Researcher: The target is a phasin family protein from unclassified Hyphomicrobiales: MATEPLSRAVPNEVRDFADRSVEQARKAFGSFMGVVNAAIESESPTAATSSEPAADLSRLALDFAERNVQGAFALAHDMVHATEVSQLLELQREFLETQMKALKNQLRTLERQNEDKRPEVKRP

The starting nanobody, numbered sequentially along its chain, is: QVQLVESGGGSVQPGGSLRLSCVVSGYTFSYYIVGWFRQVPGKGLEWVSGINLNVDRKYYADSVKGRFTISQDNAKNTVYLQMNSLKPEDTAMYYCAAGRGYRVPGGEYDYWGKGTQVTVSS

Folding the sequences together gives this model.
Amino acid sequence: MATEPLSRAVPNEVRDFADRSVEQARKAFGSFMGVVNAAIESESPTAATSSEPAADLSRLALDFAERNVQGAFALAHDMVHATEVSQLLELQREFLETQMKALKNQLRTLERQNEDKRPEVKRP
Amino acid sequence: QVQLVESGGGSVQPGGSLRLSCVVSGYTFSYYIVGWFRQVPGKGLEWVSGINLNVDRKYYADSVKGRFTISQDNAKNTVYLQMNSLKPEDTAMYYCAAGRGYRVPGGEYDYWGKGTQVTVSS
Repeated sequence: MATEPLSRAVPNEVRDFADRSVEQARKAFGSFMGVVNAAIESESPTAATSSEPAADLSRLALDFAERNVQGAFALAHDMVHATEVSQLLELQREFLETQMKALKNQLRTLERQNEDKRPEVKRP
Repeated sequence: QVQLVESGGGSVQPGGSLRLSCVVSGYTFSYYIVGWFRQVPGKGLEWVSGINLNVDRKYYADSVKGRFTISQDNAKNTVYLQMNSLKPEDTAMYYCAAGRGYRVPGGEYDYWGKGTQVTVSS
């Protein structure tokens, strides 16, 4: 291989199209999550006054999921704007390392929330 | 859309401290990174520090490492820059900025605040 990377001469028009496509997908996901959150509120009119631990845990898990999906869109944004293969590889490596650590911490947080909210089952 | 408002600038003597705040309003999922930049009149912008909000990963320029600390308060949608051991060369207009990408150093920042002045002189 003399000098050519995976994709060296991407025209600006193609790059602009890819960037708009990623942003459109991010906005669509945001709108979808807005619909989901609204549906959850209408399905549980007493949820706002409820002390149900499962509802709090579900909201926390949904928040983590939204954050993780937005991380993927942030990665896609930077990959679209990368000009060298080395940039793509470094982005993917750093994303994997940090997101795996974040996922482990999120799972530990959810496990602790679940244990703290689980009632004692010692009823007659 | 996303709006950023800096505060906390002012005048201090060398060796002093200041804490800058950047309050970000707008949809949380419209940006992923926040950075602090500074500009001395007649010079270009210099990246100072930044943070990846979701994973709380913090980055610093070599010129401020060990003296400045970036942090976030998600409940208040605020990013802080604690500046300790300030030097006259830290005198600049400080801007916070937010971006949609993952990369913090060398990243793309789409949203900018108006800036807050920091002056370090005796």

Modeller: All structures and binding effects here are computed, not measured.

Researcher: What happens if the binder takes tyrosine 32 to phenylalanine, valine 55 to proline and glycine 101 to serine?

Modeller: Predicted affinity decreases sharply, and no reliable pose emerges. Originally, Tyr32 rests on the target's Gln70 and Ala74, Val55 meets its Ala102, and Gly101 grazes its Ala74, His77 and Asp78. No single substitution can be blamed.

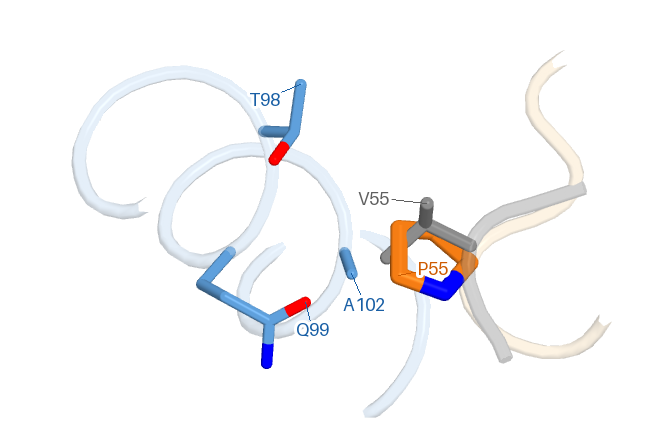
Valine 55 to proline, overlaid on the earlier pose near target Thr98, Gln99 and Ala102, with the old side chain gray, the new orange and target residues blue. These views use one predicted model apiece and draw its polar contacts as dashes; some don't hold up in repeat predictions, and the text doesn't count them.

Researcher: And valine 55 to serine, arginine 57 to lysine and glycine 101 to asparagine?

Modeller: This mutant is predicted to bind much more weakly, with its placement uncertain. Serine would make the contact with target Ala102 more polar, and Arg57 only brushes target Glu94 and Thr98, but the effects cannot be separated.

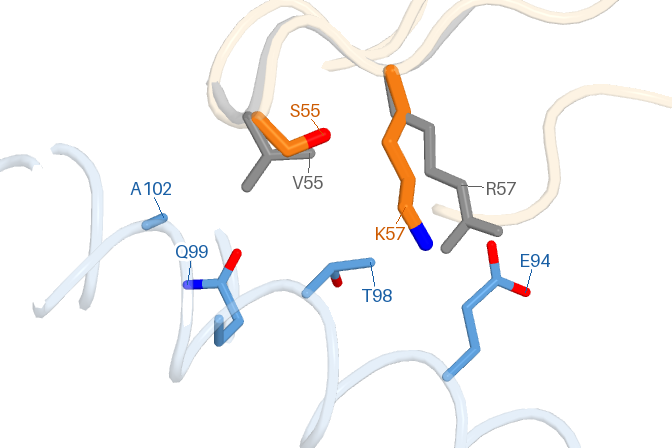
Valine 55 to serine and arginine 57 to lysine, overlaid on the earlier pose near target Glu94, Thr98 and Ala102.

Researcher: What about tyrosine 59 to isoleucine, tyrosine 102 to tryptophan and arginine 103 to tyrosine?

Modeller: The modelled interaction gets far weaker, leaving no dependable pose. In the starting design, Tyr59 hydrogen-bonds to target Glu94, Tyr102 sits against target Ala74 and Phe95, and the backbones of Tyr102 and Arg103 bond to target Asp78. Any of these could be disturbed.

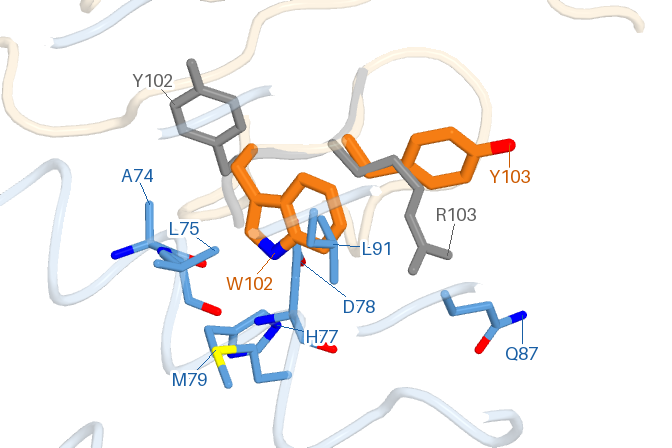
Tyrosine 102 to tryptophan and arginine 103 to tyrosine, overlaid on the earlier pose near target Ala74, Asp78 and Leu91.

Researcher: Glycine 101 to asparagine alone?

Modeller: Predicted affinity decreases steeply, and the pose becomes uncertain. This CDR3 glycine lies just off the target helix carrying Ala74, His77 and Asp78. There may be no room for a side chain, or the loop may need glycine's backbone freedom.

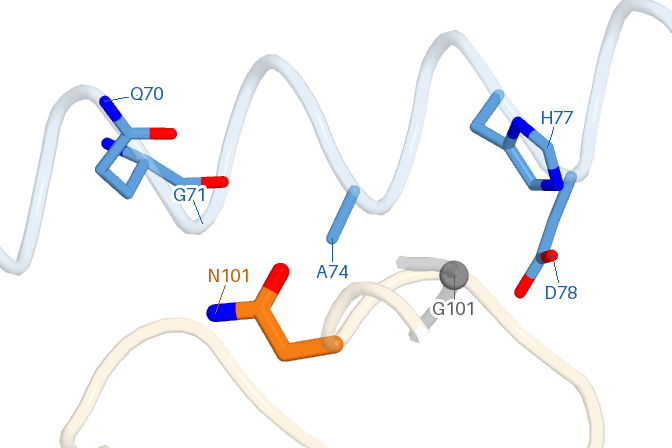
Glycine 101 to asparagine, overlaid on the earlier pose near target Ala74, His77 and Asp78.

Researcher: In CDR2, asparagine 54 to threonine?

Modeller: The modelled interaction gets weaker, without a trustworthy pose. Asn54 leans on target Arg67 and hydrogen-bonds to its backbone. Threonine, shorter and branched near the main chain, may fit that spot poorly.

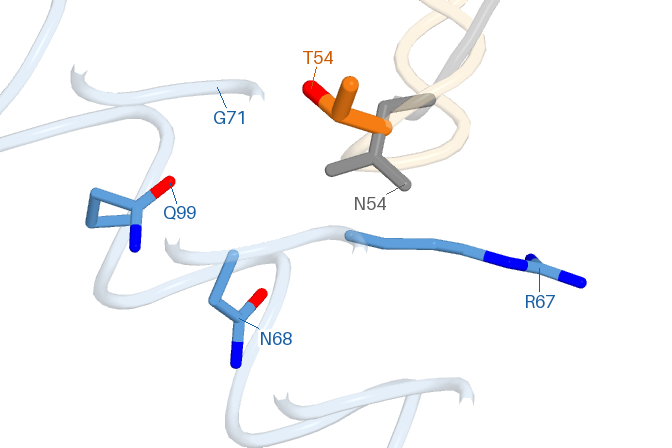
Asparagine 54 to threonine, near target Arg67, Asn68 and Gly71.

Researcher: In CDR3, glutamate 108 to arginine?

Modeller: Predicted affinity increases, making this the current lead. Arginine gives up glutamate's hydrogen bond to target His77 but still rests on target His81, while binder Tyr102 gains a bond to target Gln99. Positive charge plausibly suits a surface bearing Asp78, although Arg108 forms no salt bridge.

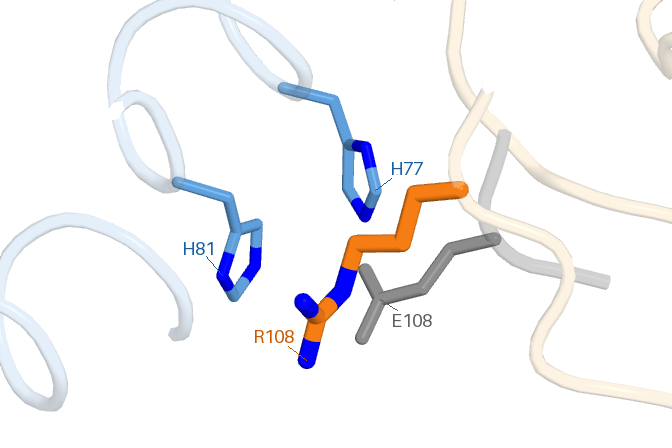
Glutamate 108 to arginine, beside target His77 and His81.

Researcher: On that lead, arginine 57 to methionine?

Modeller: It is predicted to bind more tightly and becomes the current lead. Arg57 touches and hydrogen-bonds to target Thr98; methionine drops the bond but spreads across target Thr98, Lys101 and Ala102. A flexible, uncharged chain probably suits their nonpolar portions and avoids repelling the lysine. Binder Leu53 also gains a backbone bond to target Arg67.

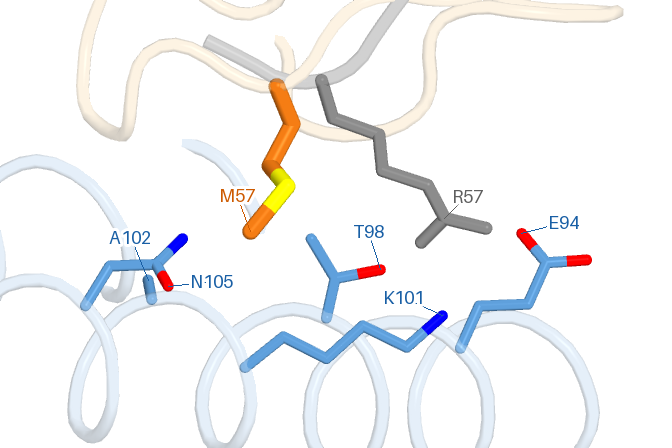
Arginine 57 to methionine, beside target Thr98, Lys101 and Ala102.

Researcher: How does tyrosine 102 to serine fare?

Modeller: Predicted affinity decreases. Tyrosine covers the target's Gly71, Ala74, Phe95 and Thr98 and bonds to its Gln99. Serine keeps Ala74 and the backbone bond to target Asp78, adding a side-chain bond there, but probably leaves the space between the helices unfilled. The binder's Leu53 bond also goes.

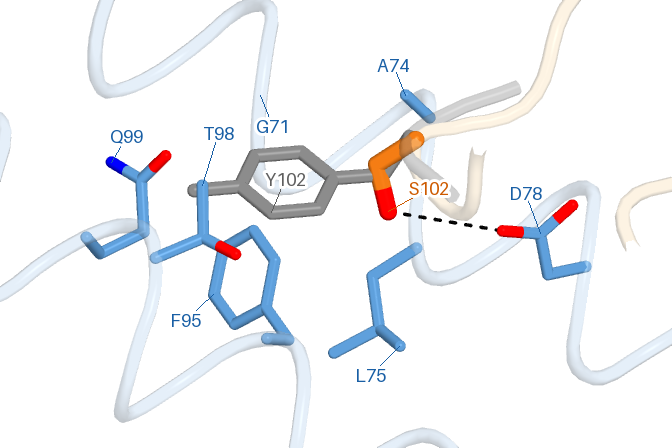
Tyrosine 102 to serine, among target Ala74, Asp78, Phe95 and Thr98.

Researcher: Next door, arginine 103 to glutamine?

Modeller: That mutant is predicted to bind more weakly. Glutamine preserves the backbone bond to target Asp78 and the contact with target Leu91, but loses the salt bridges to target Glu90 and Glu94, suggesting that charge matters here. Binder Leu53 again loses its bond.

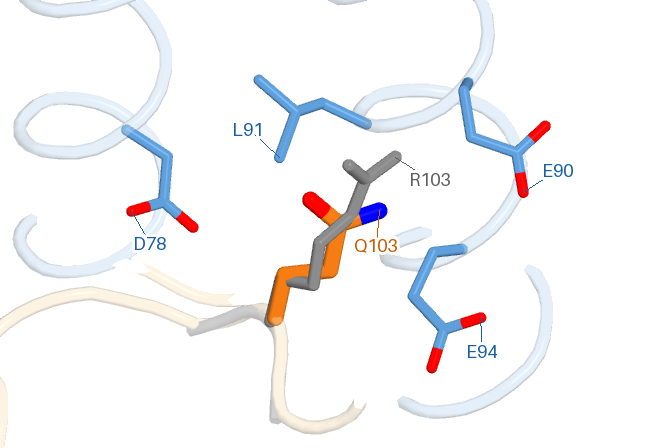
Arginine 103 to glutamine, near target Glu90, Leu91 and Glu94.

Researcher: Tyrosine 59 to arginine?

Modeller: The modelled interaction gets much weaker, and no convincing pose remains. In the current lead, this CDR2 tyrosine only skims target Thr98, so its contacts do not explain the loss.

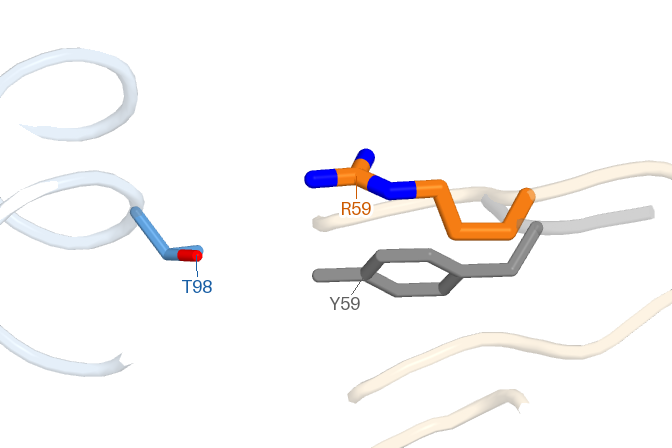
Tyrosine 59 to arginine, near target Thr98.

Researcher: What about isoleucine 33 to threonine, asparagine 54 to leucine and proline 105 to arginine?

Modeller: Predicted affinity is essentially unchanged, so the current lead stays. Leu54 keeps a backbone bond to target Arg67 and adds packing there and on target Gln70; positions 33 and 105 make no lasting contact. Binder Tyr32 and Tyr102 gain contacts with target Ala74, but Arg100 loses its salt bridge to target Glu23, and Tyr102 its bond to the target's Gln99 backbone. These may cancel out.

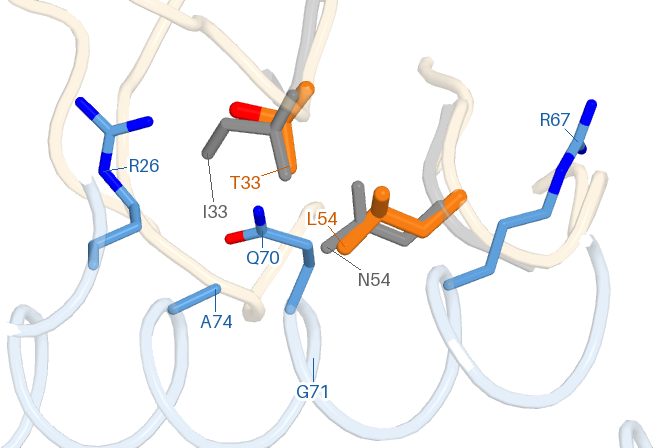
Asparagine 54 to leucine and isoleucine 33 to threonine, near target Arg67, Gln70 and Ala74.

Researcher: Glycine 101 to asparagine, now on the current lead?

Modeller: Again it is predicted to bind far more weakly, with no settled pose. The gains elsewhere apparently cannot make room beside target Ala74, His77 and Asp78.

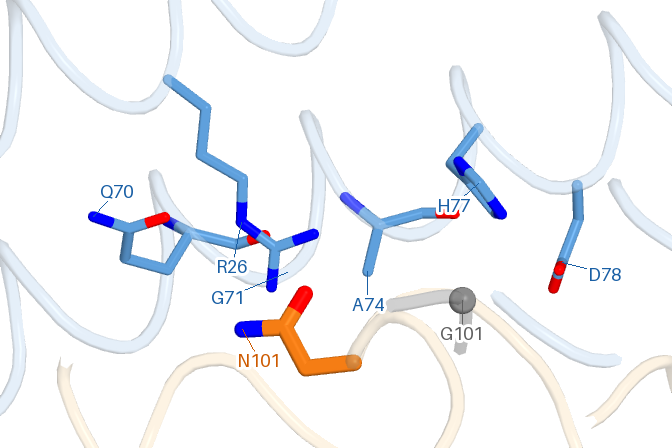
Glycine 101 to asparagine, overlaid on the earlier pose near target Ala74, His77 and Asp78.

Researcher: Tyrosine 27 to tryptophan, asparagine 54 to glutamine and arginine 100 to glutamine?

Modeller: Predicted affinity decreases greatly, and the placement is unreliable. Tyr27 has no stable contact, Asn54 bonds to target Arg67, and Arg100 engages target Glu23, Arg26 and His77. Glutamine cannot form the Glu23 salt bridge, a possible cause that this mutant does not isolate.

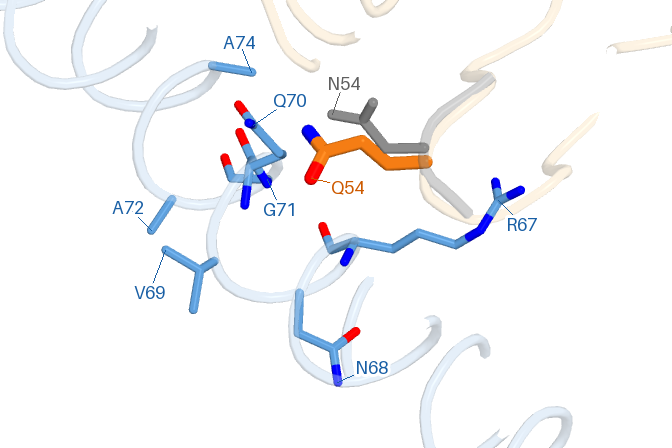
Asparagine 54 to glutamine, overlaid on the earlier pose near target Arg67, Gln70 and Gly71.

Researcher: Tyrosine 102 to tryptophan by itself?

Modeller: The modelled interaction holds about level, and the lead is unchanged. Tryptophan covers the same target patch, bonding to Thr98 instead of Gln99. Binder Arg103 gains packing on target Glu94, while Leu53 loses its bond. Set beside serine, this suggests that aromatic bulk is what counts.

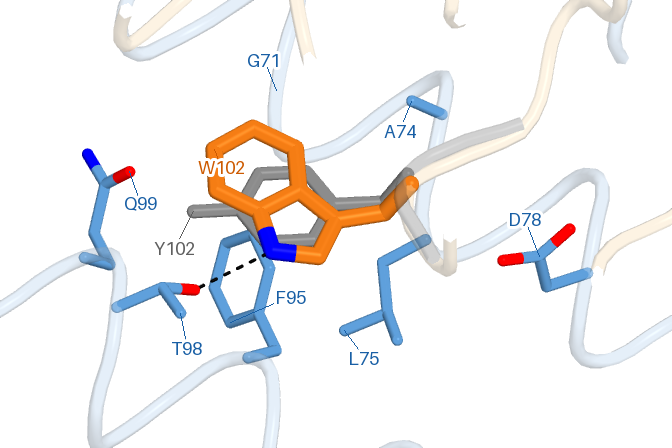
Tyrosine 102 to tryptophan, among target Gly71, Ala74, Phe95 and Thr98.

Researcher: Glycine 101 to valine?

Modeller: The mutant is predicted to bind much more weakly and has no credible pose. A nonpolar side chain fares like asparagine, pointing to space or backbone shape near target Ala74 rather than polarity.

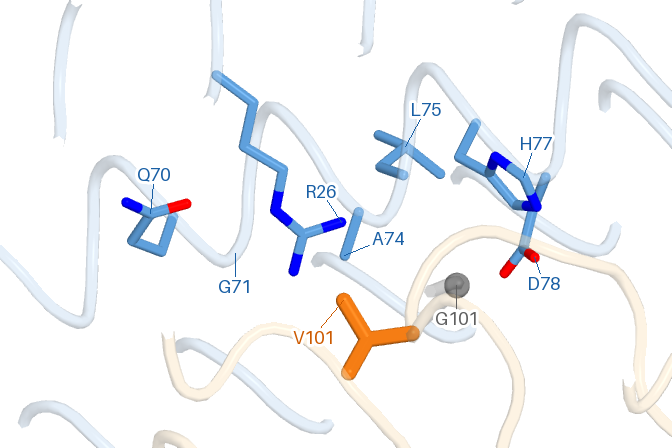
Glycine 101 to valine, overlaid on the earlier pose near target Ala74, His77 and Asp78.

Researcher: In CDR1, tyrosine 31 to aspartate?

Modeller: Predicted affinity decreases. Aspartate forms a salt bridge with target Arg26, but tyrosine's packing on target Gln70 disappears, as do the backbone bonds from binder positions 31 and 100 to Arg26. The new charge pair apparently does not repay those losses.

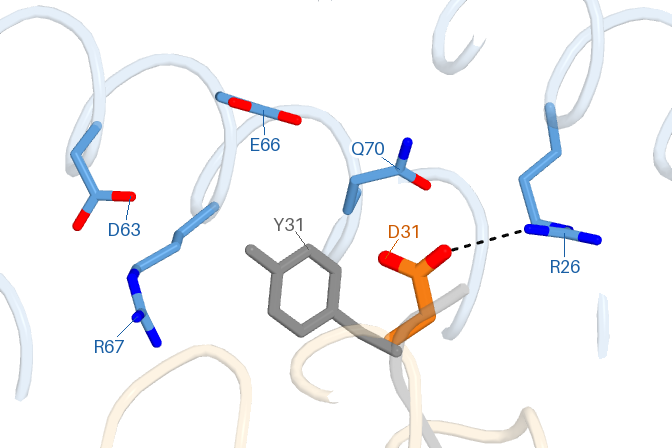
Tyrosine 31 to aspartate, near target Arg26, Glu66 and Gln70.

Researcher: Valine 55 to proline alone?

Modeller: The modelled interaction gets far weaker. Proline still touches target Ala102, though binder Tyr102 loses its bond to the target's Gln99 backbone. That hardly explains so large a drop; proline's rigid ring may strain CDR2.

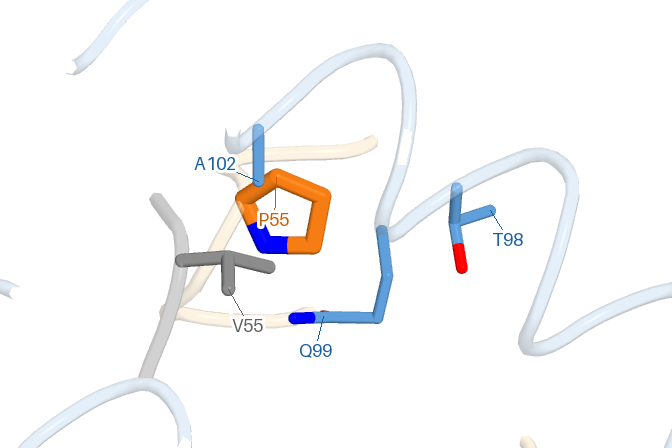
Valine 55 to proline, beside target Thr98, Gln99 and Ala102.

Researcher: And tyrosine 32 to valine, asparagine 54 to leucine and proline 105 to arginine?

Modeller: Predicted affinity increases, and this becomes the current lead. Val32 rests on target Ala74, whereas Tyr32 has no persistent contact in the previous lead. Leu54 packs against target Arg67 and Gln70, and Arg105 makes no steady contact. Binder Phe29 gains packing on that same pair and a backbone bond to target Arg26, although Arg100 loses its Arg26 bond and Tyr102 its bond to the Gln99 backbone. The earlier mutant with Leu54 and Arg105 also carries Thr33, so valine cannot take sole credit.

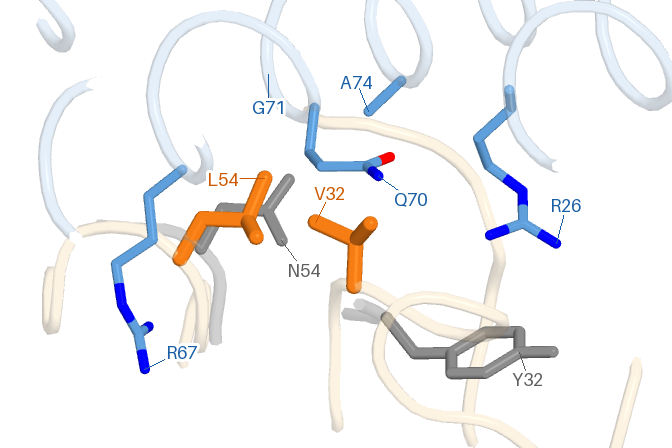
Asparagine 54 to leucine and tyrosine 32 to valine, near target Arg67, Gln70 and Ala74.

Researcher: Which design is best overall?

Modeller: That one, carrying Val32, Leu54, Met57, Arg105 and Arg108. It has a confident modelled interface and is predicted to bind far more tightly than the start.

Its sequence is: QVQLVESGGGSVQPGGSLRLSCVVSGYTFSYVIVGWFRQVPGKGLEWVSGINLLVDMKYYADSVKGRFTISQDNAKNTVYLQMNSLKPEDTAMYYCAAGRGYRVRGGRYDYWGKGTQVTVSS

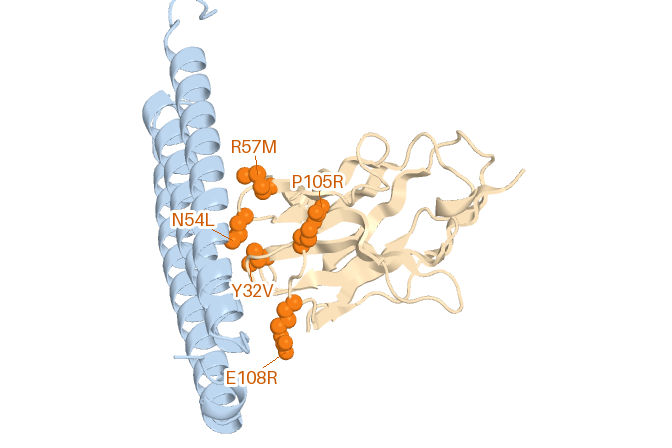
The final complex, with the target pale blue, the binder pale orange and side chains differing from the start as orange spheres.

Researcher: What does this target want from a binder?

Modeller: The predictions favor a large aromatic at binder position 102, filling the space among target Gly71, Ala74, Phe95 and Thr98, with glycine at 101 and backbone bonds to target Asp78. They favor arginine at 103 facing target Glu94, and at 108 against target His81. Arg100 pairs with target Glu23, though it is never changed alone.

Nonpolar side chains suit the rest: Met57 and Val55 near target Ala102 and, as part of a combination, Val32 on target Ala74 and Leu54 beside Phe29 on target Arg67 and Gln70.

The predictions argue against side chains at binder position 101, a small residue at 102, losing the charge at 103, proline at 55, threonine at 54, arginine at 59 and aspartate at 31.